# Reshaping a nanobody against glycerol dehydratase

Target, a glycerol dehydratase sequence from Bacillales, possibly a single domain: MNKSSIYITILYNSALPPNQIQEVCAGLEEEGVPFLLQKWDKAGSFIELGKEAASRSPLEVGIGIDQNEDLCVHHDKLKQEEPYLQDKLQNGRTLGKNAARLIKGLPLSL

Starting binder, a 120-residue nanobody: EVQLLESGGGEVQPGGSLRLSCAASGFTISLYSMSWYRQAPGKQREWVSVINIFGITNYAESVKGRFTISRDNAKNTLYLQMSSLRAEDTAVYYCAKINPSSDRPLSLYWGQGTLVTVKP

Predicted complex (target, then binder):
């Protein structure tokens, strides 16, 4: 299977602590979904980053994480203010797991 | 406003078939993972099937091979084709969508349900 066509782009503010970003990645990894982790050095909300991450993803789904530790799962074609999921970074593992399950067509985990 | 209206339930004999519909309004169904759930009397609501934004489908083990989820994007409608029905399939069936309110990062929006009764 071509991994470049089955991955989620994660855009995160470069000021964030690496261990918290790793929890989002762990959620995706638990469900077996590859990801591309990219820093974002500019200002931007988690929603803007999520939408931008989605636009970079071959799957049109992405994760944005801002400096206020807010994050979302978004899609390139959704309205800006209506991401699929949003949460605080402290719950990043669950959000990452659910992003993967959304992509794989599995029921979401609460 | 988001609405999900299930229909197509009824009484059927074991081994019979039914097709459930879920007419959606207030959002574009093809942009969301859509699910069917069911709740039998006295039991917890359980997941039945999902179709994601890519058309990838999955099923609970108890219905795999007997139920088929699909959608018609032009009609903004989700379907559940049920065949080889059994007594244990008796339940109220609900369609569901992620409902990302501004204050709730994860919740599901539910329809009102449609009753399926499989007679012995």
């Amino acid at each position: 299977m071509n991994k470049s066509s089955i991955y989620i782009t994660i855009l995160y503010n470069s000021a964030l602590p690496p261990n918290q970003i790793q929890e989002v990645c762990a959620g995706l990894e638990e469900e077996g979904v590859p990801f591309l982790l990219q820093k974002w050095d500019k200002a931007g909300s988690f929603i803007e980053l999520g939408k931008e991450a989605a636009s970079r993803s071959p799957l049109e789904v992405g994760i944005g994480i801002d400096q206020n530790e807010d994050l979302c799962v978004h899609h390139d074609k959704l309205k800006q203010e209506e991401p699929y999921l949003q949460d605080k970074l402290q719950n990043g593992r669950t959000l990452g797991k659910n992003a993967a399950r959304l992509i794989k067509g599995l029921p979401l985990s609460l | 406003e988001v609405q999900l209206l299930e229909s197509g339930g009824g009484e059927v004999q074991p081994g019979g078939s039914l097709r459930l519909s879920c007419a959606a309004s207030g959002f574009t169904i093809s942009l969301y993972s859509m699910s069917w759930y069911r709740q039998a009397p006295g039991k917890q609501r359980e997941w039945v099937s999902v179709i994601n934004i890519f058309g990838i489908t999955n099923y609970a083990e108890s219905v795999k091979g007997r139920f088929t989820i699909s959608r018609d994007n032009a009609k903004n409608t989700l379907y559940l084709q049920m065949s080889s029905l059994r007594a244990e399939d008796t339940a109220v069936y609900y369609c569901a969508k992620i409902n990302p309110s501004s204050d709730r990062p994860l919740s599901l929006y539910w329809g009102q349900g449609t009753l399926v009764t499989v007679k012995p």

Each chain is numbered sequentially, without an antibody numbering scheme. Every structure and outcome here is computed, and none is measured.

The site includes a target strand, Tyr84 to Asp87, and a helix ending at Lys104 that leads into a loop, Gly105 to Leu110. The binder's CDR1 lies against target Lys77, Leu78 and Tyr84. CDR2 meets the helix end, CDR3 spans the strand and loop, and framework Trp47 rests on target Pro107. Each trial edits the best design so far, called the parent.

## The helix end and adjoining loop

Trial 1 makes N52Q, and predicted affinity is lower. Binder Asn52 hydrogen-bonds to the backbone of target Leu102 and Ile103 and sits against Gly105. The glutamine variant cannot be placed reliably. Its amide sits one carbon farther out, probably too far for these backbone partners.

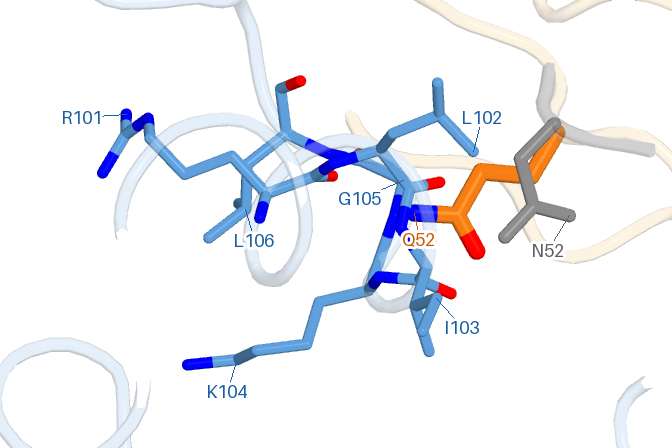
N52Q laid onto the parent's pose near target Leu102, Ile103 and Gly105, with the old side chain gray, the new one orange and target residues blue. Only one of the repeated predictions is pictured each time, with dashes for its possible hydrogen bonds; the discussion ignores those that don't recur across predictions.

In trial 2, I98P is predicted to be damaging. Binder Ile98 touches target Leu108, while the variant has no dependable pose. Proline may both give up that nonpolar contact and distort the base of CDR3.

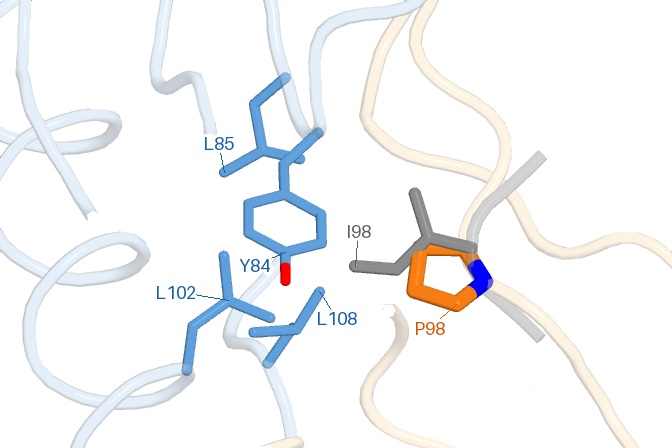
I98P beside target Tyr84, Leu85, Leu102 and Leu108.

Trial 3, L106M, leaves predicted affinity about the same. Binder Leu106 lies against target Leu85, Leu108 and Leu110. Methionine keeps Leu110 and trades the others for Thr94 and Asn98, while binder Ile98 gains target Tyr84 and Leu102. The flexible side chain seems to find an equivalent fit, and the parent stays.

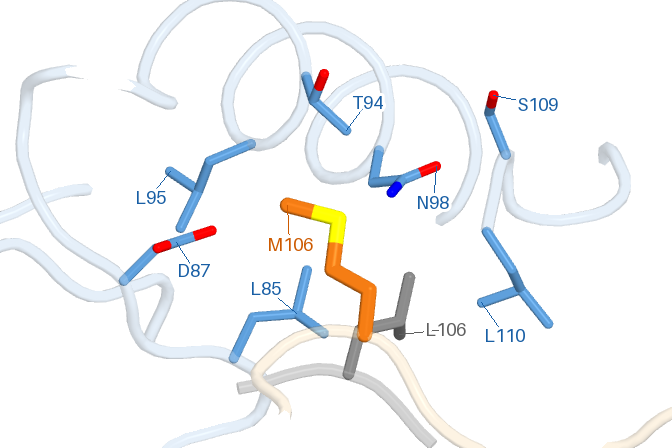
L106M among target Leu85, Thr94, Asn98 and Leu110.

With N52T in trial 4, the nanobody is less likely to bind, by the model. No reliable pose emerges. Threonine is polar, but its short, branched side chain probably cannot reproduce asparagine's hydrogen bonds to the helix end.

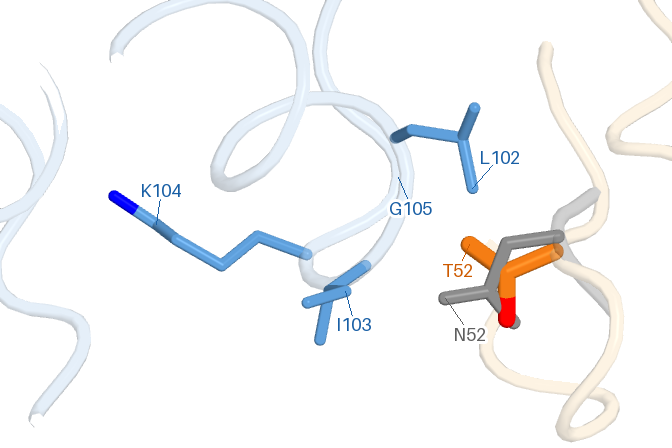
N52T beside target Leu102 through Gly105.

## The strand face and the CDR2 contacts

Trial 5 combines I53F+S102L, and predicted affinity is higher. Binder Ile53 contacts target Tyr84, whereas the larger phenylalanine also reaches Val61 and His75. Binder Ser102 only grazes target Gln86, whereas leucine lies against Phe46, Gln86 and Asp87. Binder Pro100 also gains target Leu85. Both edits plausibly bury more surface, so neither can take the credit alone. The pair is carried forward.

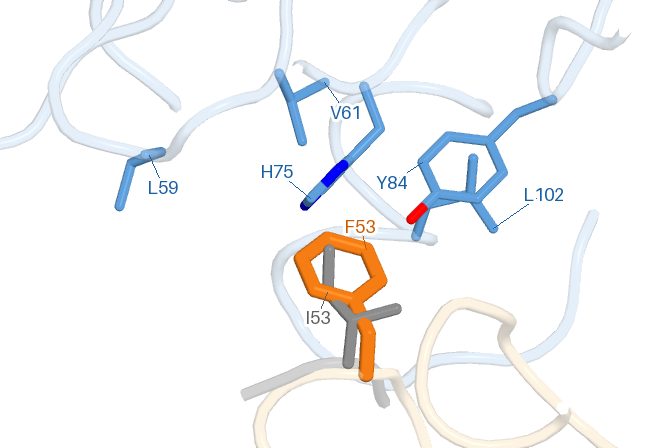
I53F with target Val61, His75 and Tyr84.

F54P, in trial 6, lowers predicted affinity. Binder Phe54 rests on target Leu59, but proline makes no lasting contact, and binder Pro100 loses target Leu85. Removing the ring likely uncovers a hydrophobic patch, and proline may also bend CDR2.

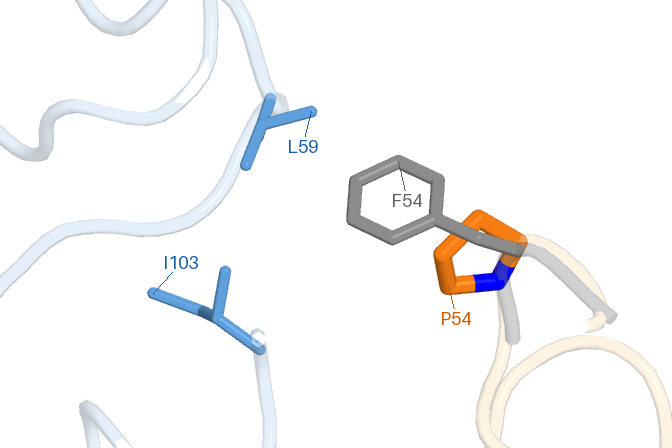
F54P near target Leu59 and Ile103.

Trial 7, N58V+L102T, is predicted to be severely damaging. In the parent, Asn58 hydrogen-bonds to the backbone of target Gly105, and binder Leu102 covers target Phe46, Gln86 and Asp87. Valine's side chain cannot make that bond, and threonine offers less nonpolar surface. The variant's placement is uncertain, and the two effects cannot be separated.

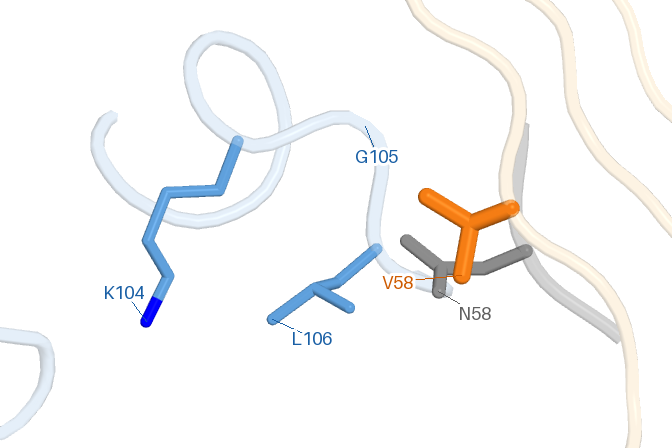
N58V beside target Lys104, Gly105 and Leu106.

Trial 8 introduces P100M, making binding less likely in the model. Binder Pro100 lies along target Tyr84, Leu85 and Gln86, and the methionine variant finds no convincing pose. Proline's rigidity may hold CDR3 in a shape that suits this strand.

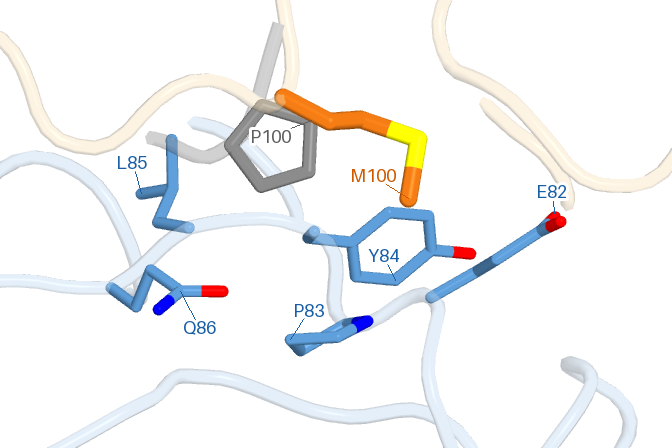
P100M along target Glu82 through Gln86.

In trial 9, F54Y is predicted to be advantageous. Tyrosine retains the ring's contact with target Leu59, touches Ile103 and adds a hydrogen bond to the Leu59 backbone. Since the hydroxyl is the only chemical difference, that bond is a likely source of the gain. Tyr54 joins the parent.

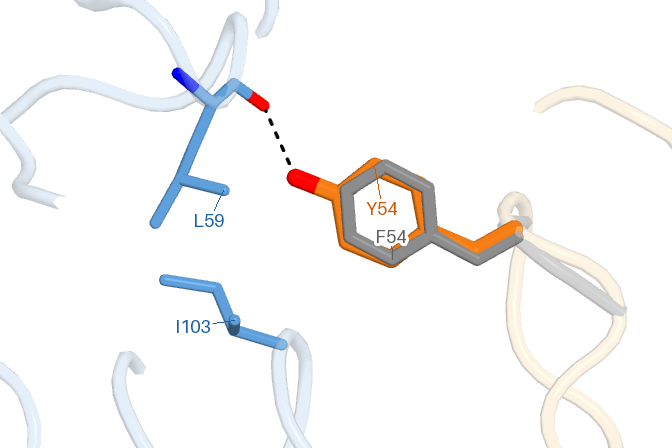
F54Y with target Leu59 and Ile103.

## The leucines of the helix and loop

Trial 10 makes S33Y, and predicted affinity is much higher. Binder Ser33 scarcely reaches target Leu102. Tyrosine fits against target Leu102, Leu106 and Leu108 and hydrogen-bonds to the backbone of the latter two. It appears to fill a hydrophobic gap while satisfying polar backbone groups, outweighing binder Val50's lost contact with target Leu106. This variant becomes the parent.

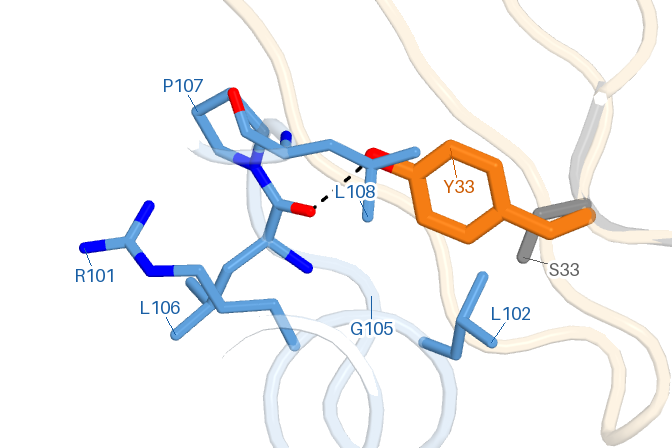
S33Y among target Leu102, Leu106 and Leu108.

Y33I+I98M, in trial 11, is far less likely to bind, by the model. The parent's Tyr33 and Ile98 both touch target Leu102, and the variant has no trustworthy pose. Isoleucine lacks tyrosine's reach and the hydroxyl for bonding to the loop, a plausible cause, though methionine may contribute.

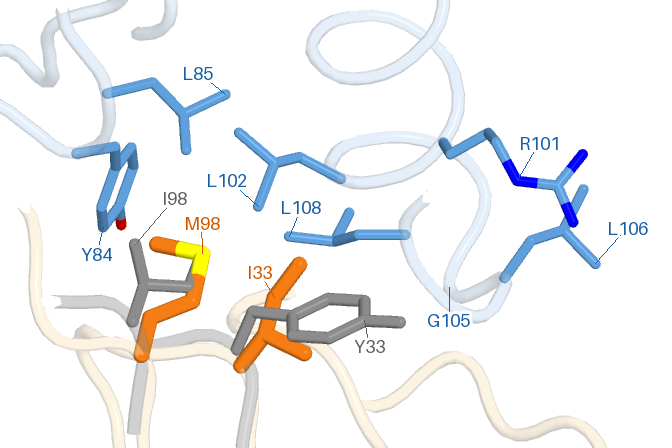
Y33I+I98M with target Tyr84, Leu85, Leu102, Leu106 and Leu108.

## Across the site, from Gln86 to Lys77

For trial 12, N52D+L102N, predicted affinity is much lower. Binder Asp52 hydrogen-bonds to the backbone of target Gly105, giving up asparagine's bonds to Leu102 and Ile103. A helix's C-terminal end exposes carbonyl oxygens, to which an amide can donate hydrogen bonds and a charged carboxylate cannot. Binder Asn102 also only brushes target Gln86, which leucine covers in the parent, so either edit could contribute.

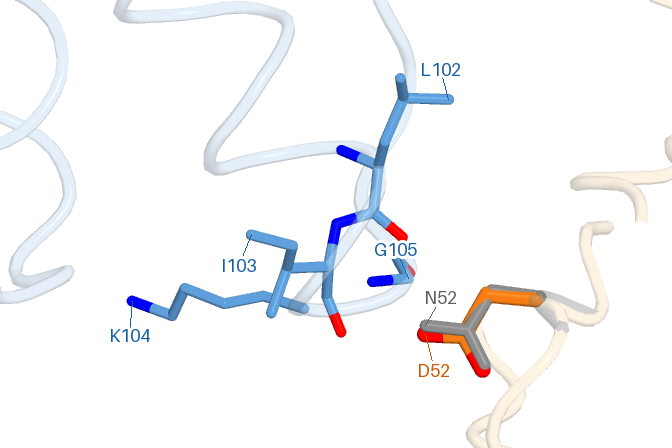
N52D beside target Leu102, Ile103, Lys104 and Gly105.

Trial 13, L102G, is predicted to be tolerated, with little net change. In this parent, binder Leu102 rests only on target Gln86, which glycine hardly reaches. Binder Tyr33 gains target Gly105, while binder Pro100 loses target Leu85. The leucine seems dispensable in this setting, but the parent is kept.

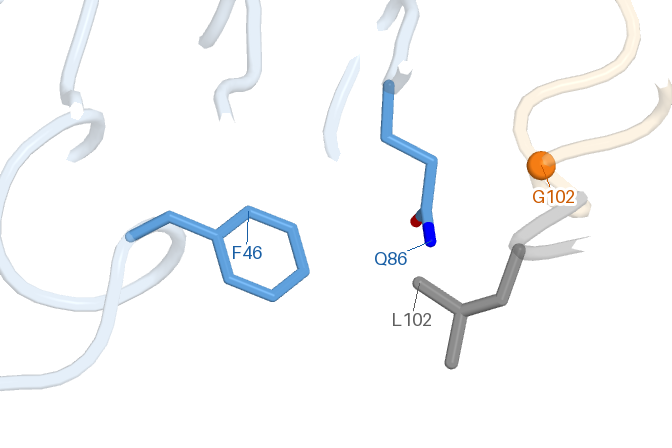
L102G near target Phe46 and Gln86.

Trial 14 pairs F53L+L102G, and predicted affinity is essentially unchanged. Binder Leu53 only skims the target patch of Val61, His75 and Tyr84 that phenylalanine covers, and binder Gly102 makes scant contact with target Gln86. Binder Pro100 trades target Tyr84 for Pro83. The contacts do not explain why looser packing costs so little. Neither edit is adopted.

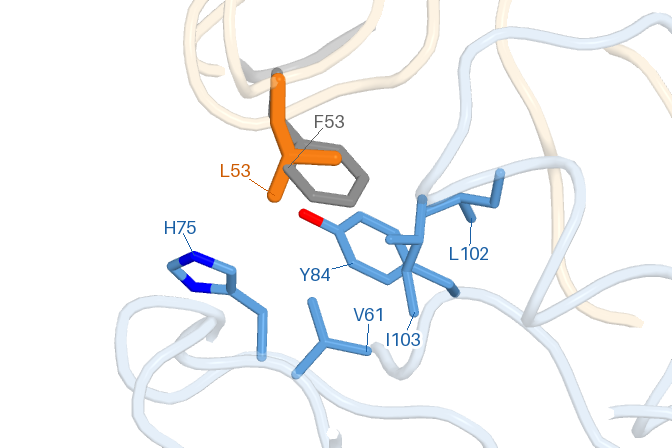
F53L with target Val61, His75, Tyr84 and Leu102.

In trial 15, Y54F+I98A sharply lowers predicted affinity. Binder Phe54 still touches target Leu59 and Ile103 but loses the backbone hydrogen bond. Binder Ala98 gives up target Leu102 and only grazes Tyr84 and Leu85, while binder Leu108 gains target Leu110. Trial 9 suggests that losing the hydroxyl explains part of the drop, and a gap left by alanine may add to it.

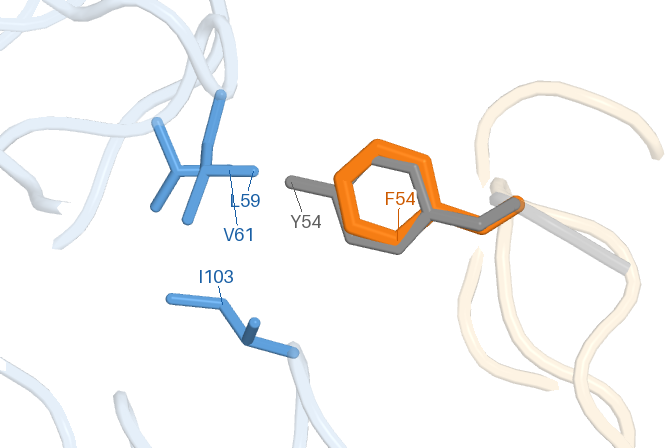
Y54F beside target Leu59, Val61 and Ile103.

Trial 16, L31Y, is predicted to be damaging. Binder Leu31 lies against target Lys77 and Leu78. Tyrosine keeps Lys77 and the backbone hydrogen bond to target Tyr84, but loses Leu78, suggesting that the ring fits this loop less well. The parent stands.

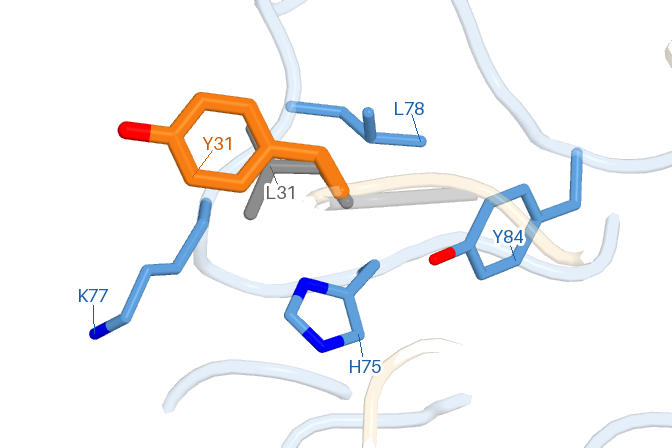
L31Y with target His75, Lys77, Leu78 and Tyr84.

## The whole interface

The best design comes from trial 10 and carries S33Y+I53F+F54Y+S102L. Its predicted affinity is far higher than the starting binder's, and its interface is modelled with confidence.

Final sequence: EVQLLESGGGEVQPGGSLRLSCAASGFTISLYYMSWYRQAPGKQREWVSVINFYGITNYAESVKGRFTISRDNAKNTLYLQMSSLRAEDTAVYYCAKINPSLDRPLSLYWGQGTLVTVKP

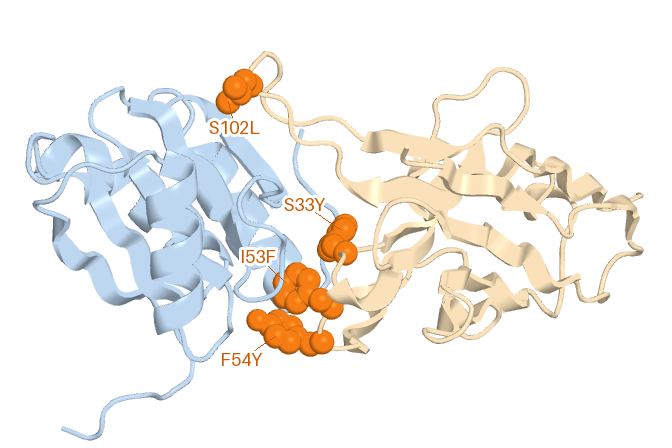
The final complex, with the target pale blue, the binder pale orange and side chains that differ from the start as orange spheres.

The predictions favor side chains that cover this target's hydrophobic residues while hydrogen-bonding to its backbone. Binder Tyr33 does so at target Leu106 and Leu108, and binder Tyr54 at target Leu59. At the helix end, binder position 52 favors asparagine over glutamine or threonine. Binder Asn58 also bonds to the target backbone, although its contribution is never isolated.

Around these anchors, the model favors keeping the binder's nonpolar Leu31, Ile98 and Pro100. There is more freedom at binder position 53 (phenylalanine or, alongside Gly102, leucine), 102 (leucine or glycine) and 106 (leucine or, in the starting design, methionine). The predictions argue against proline at binder position 54 or 98, tyrosine at 31, methionine at 100, and edits that remove hydrogen bonds to the target backbone.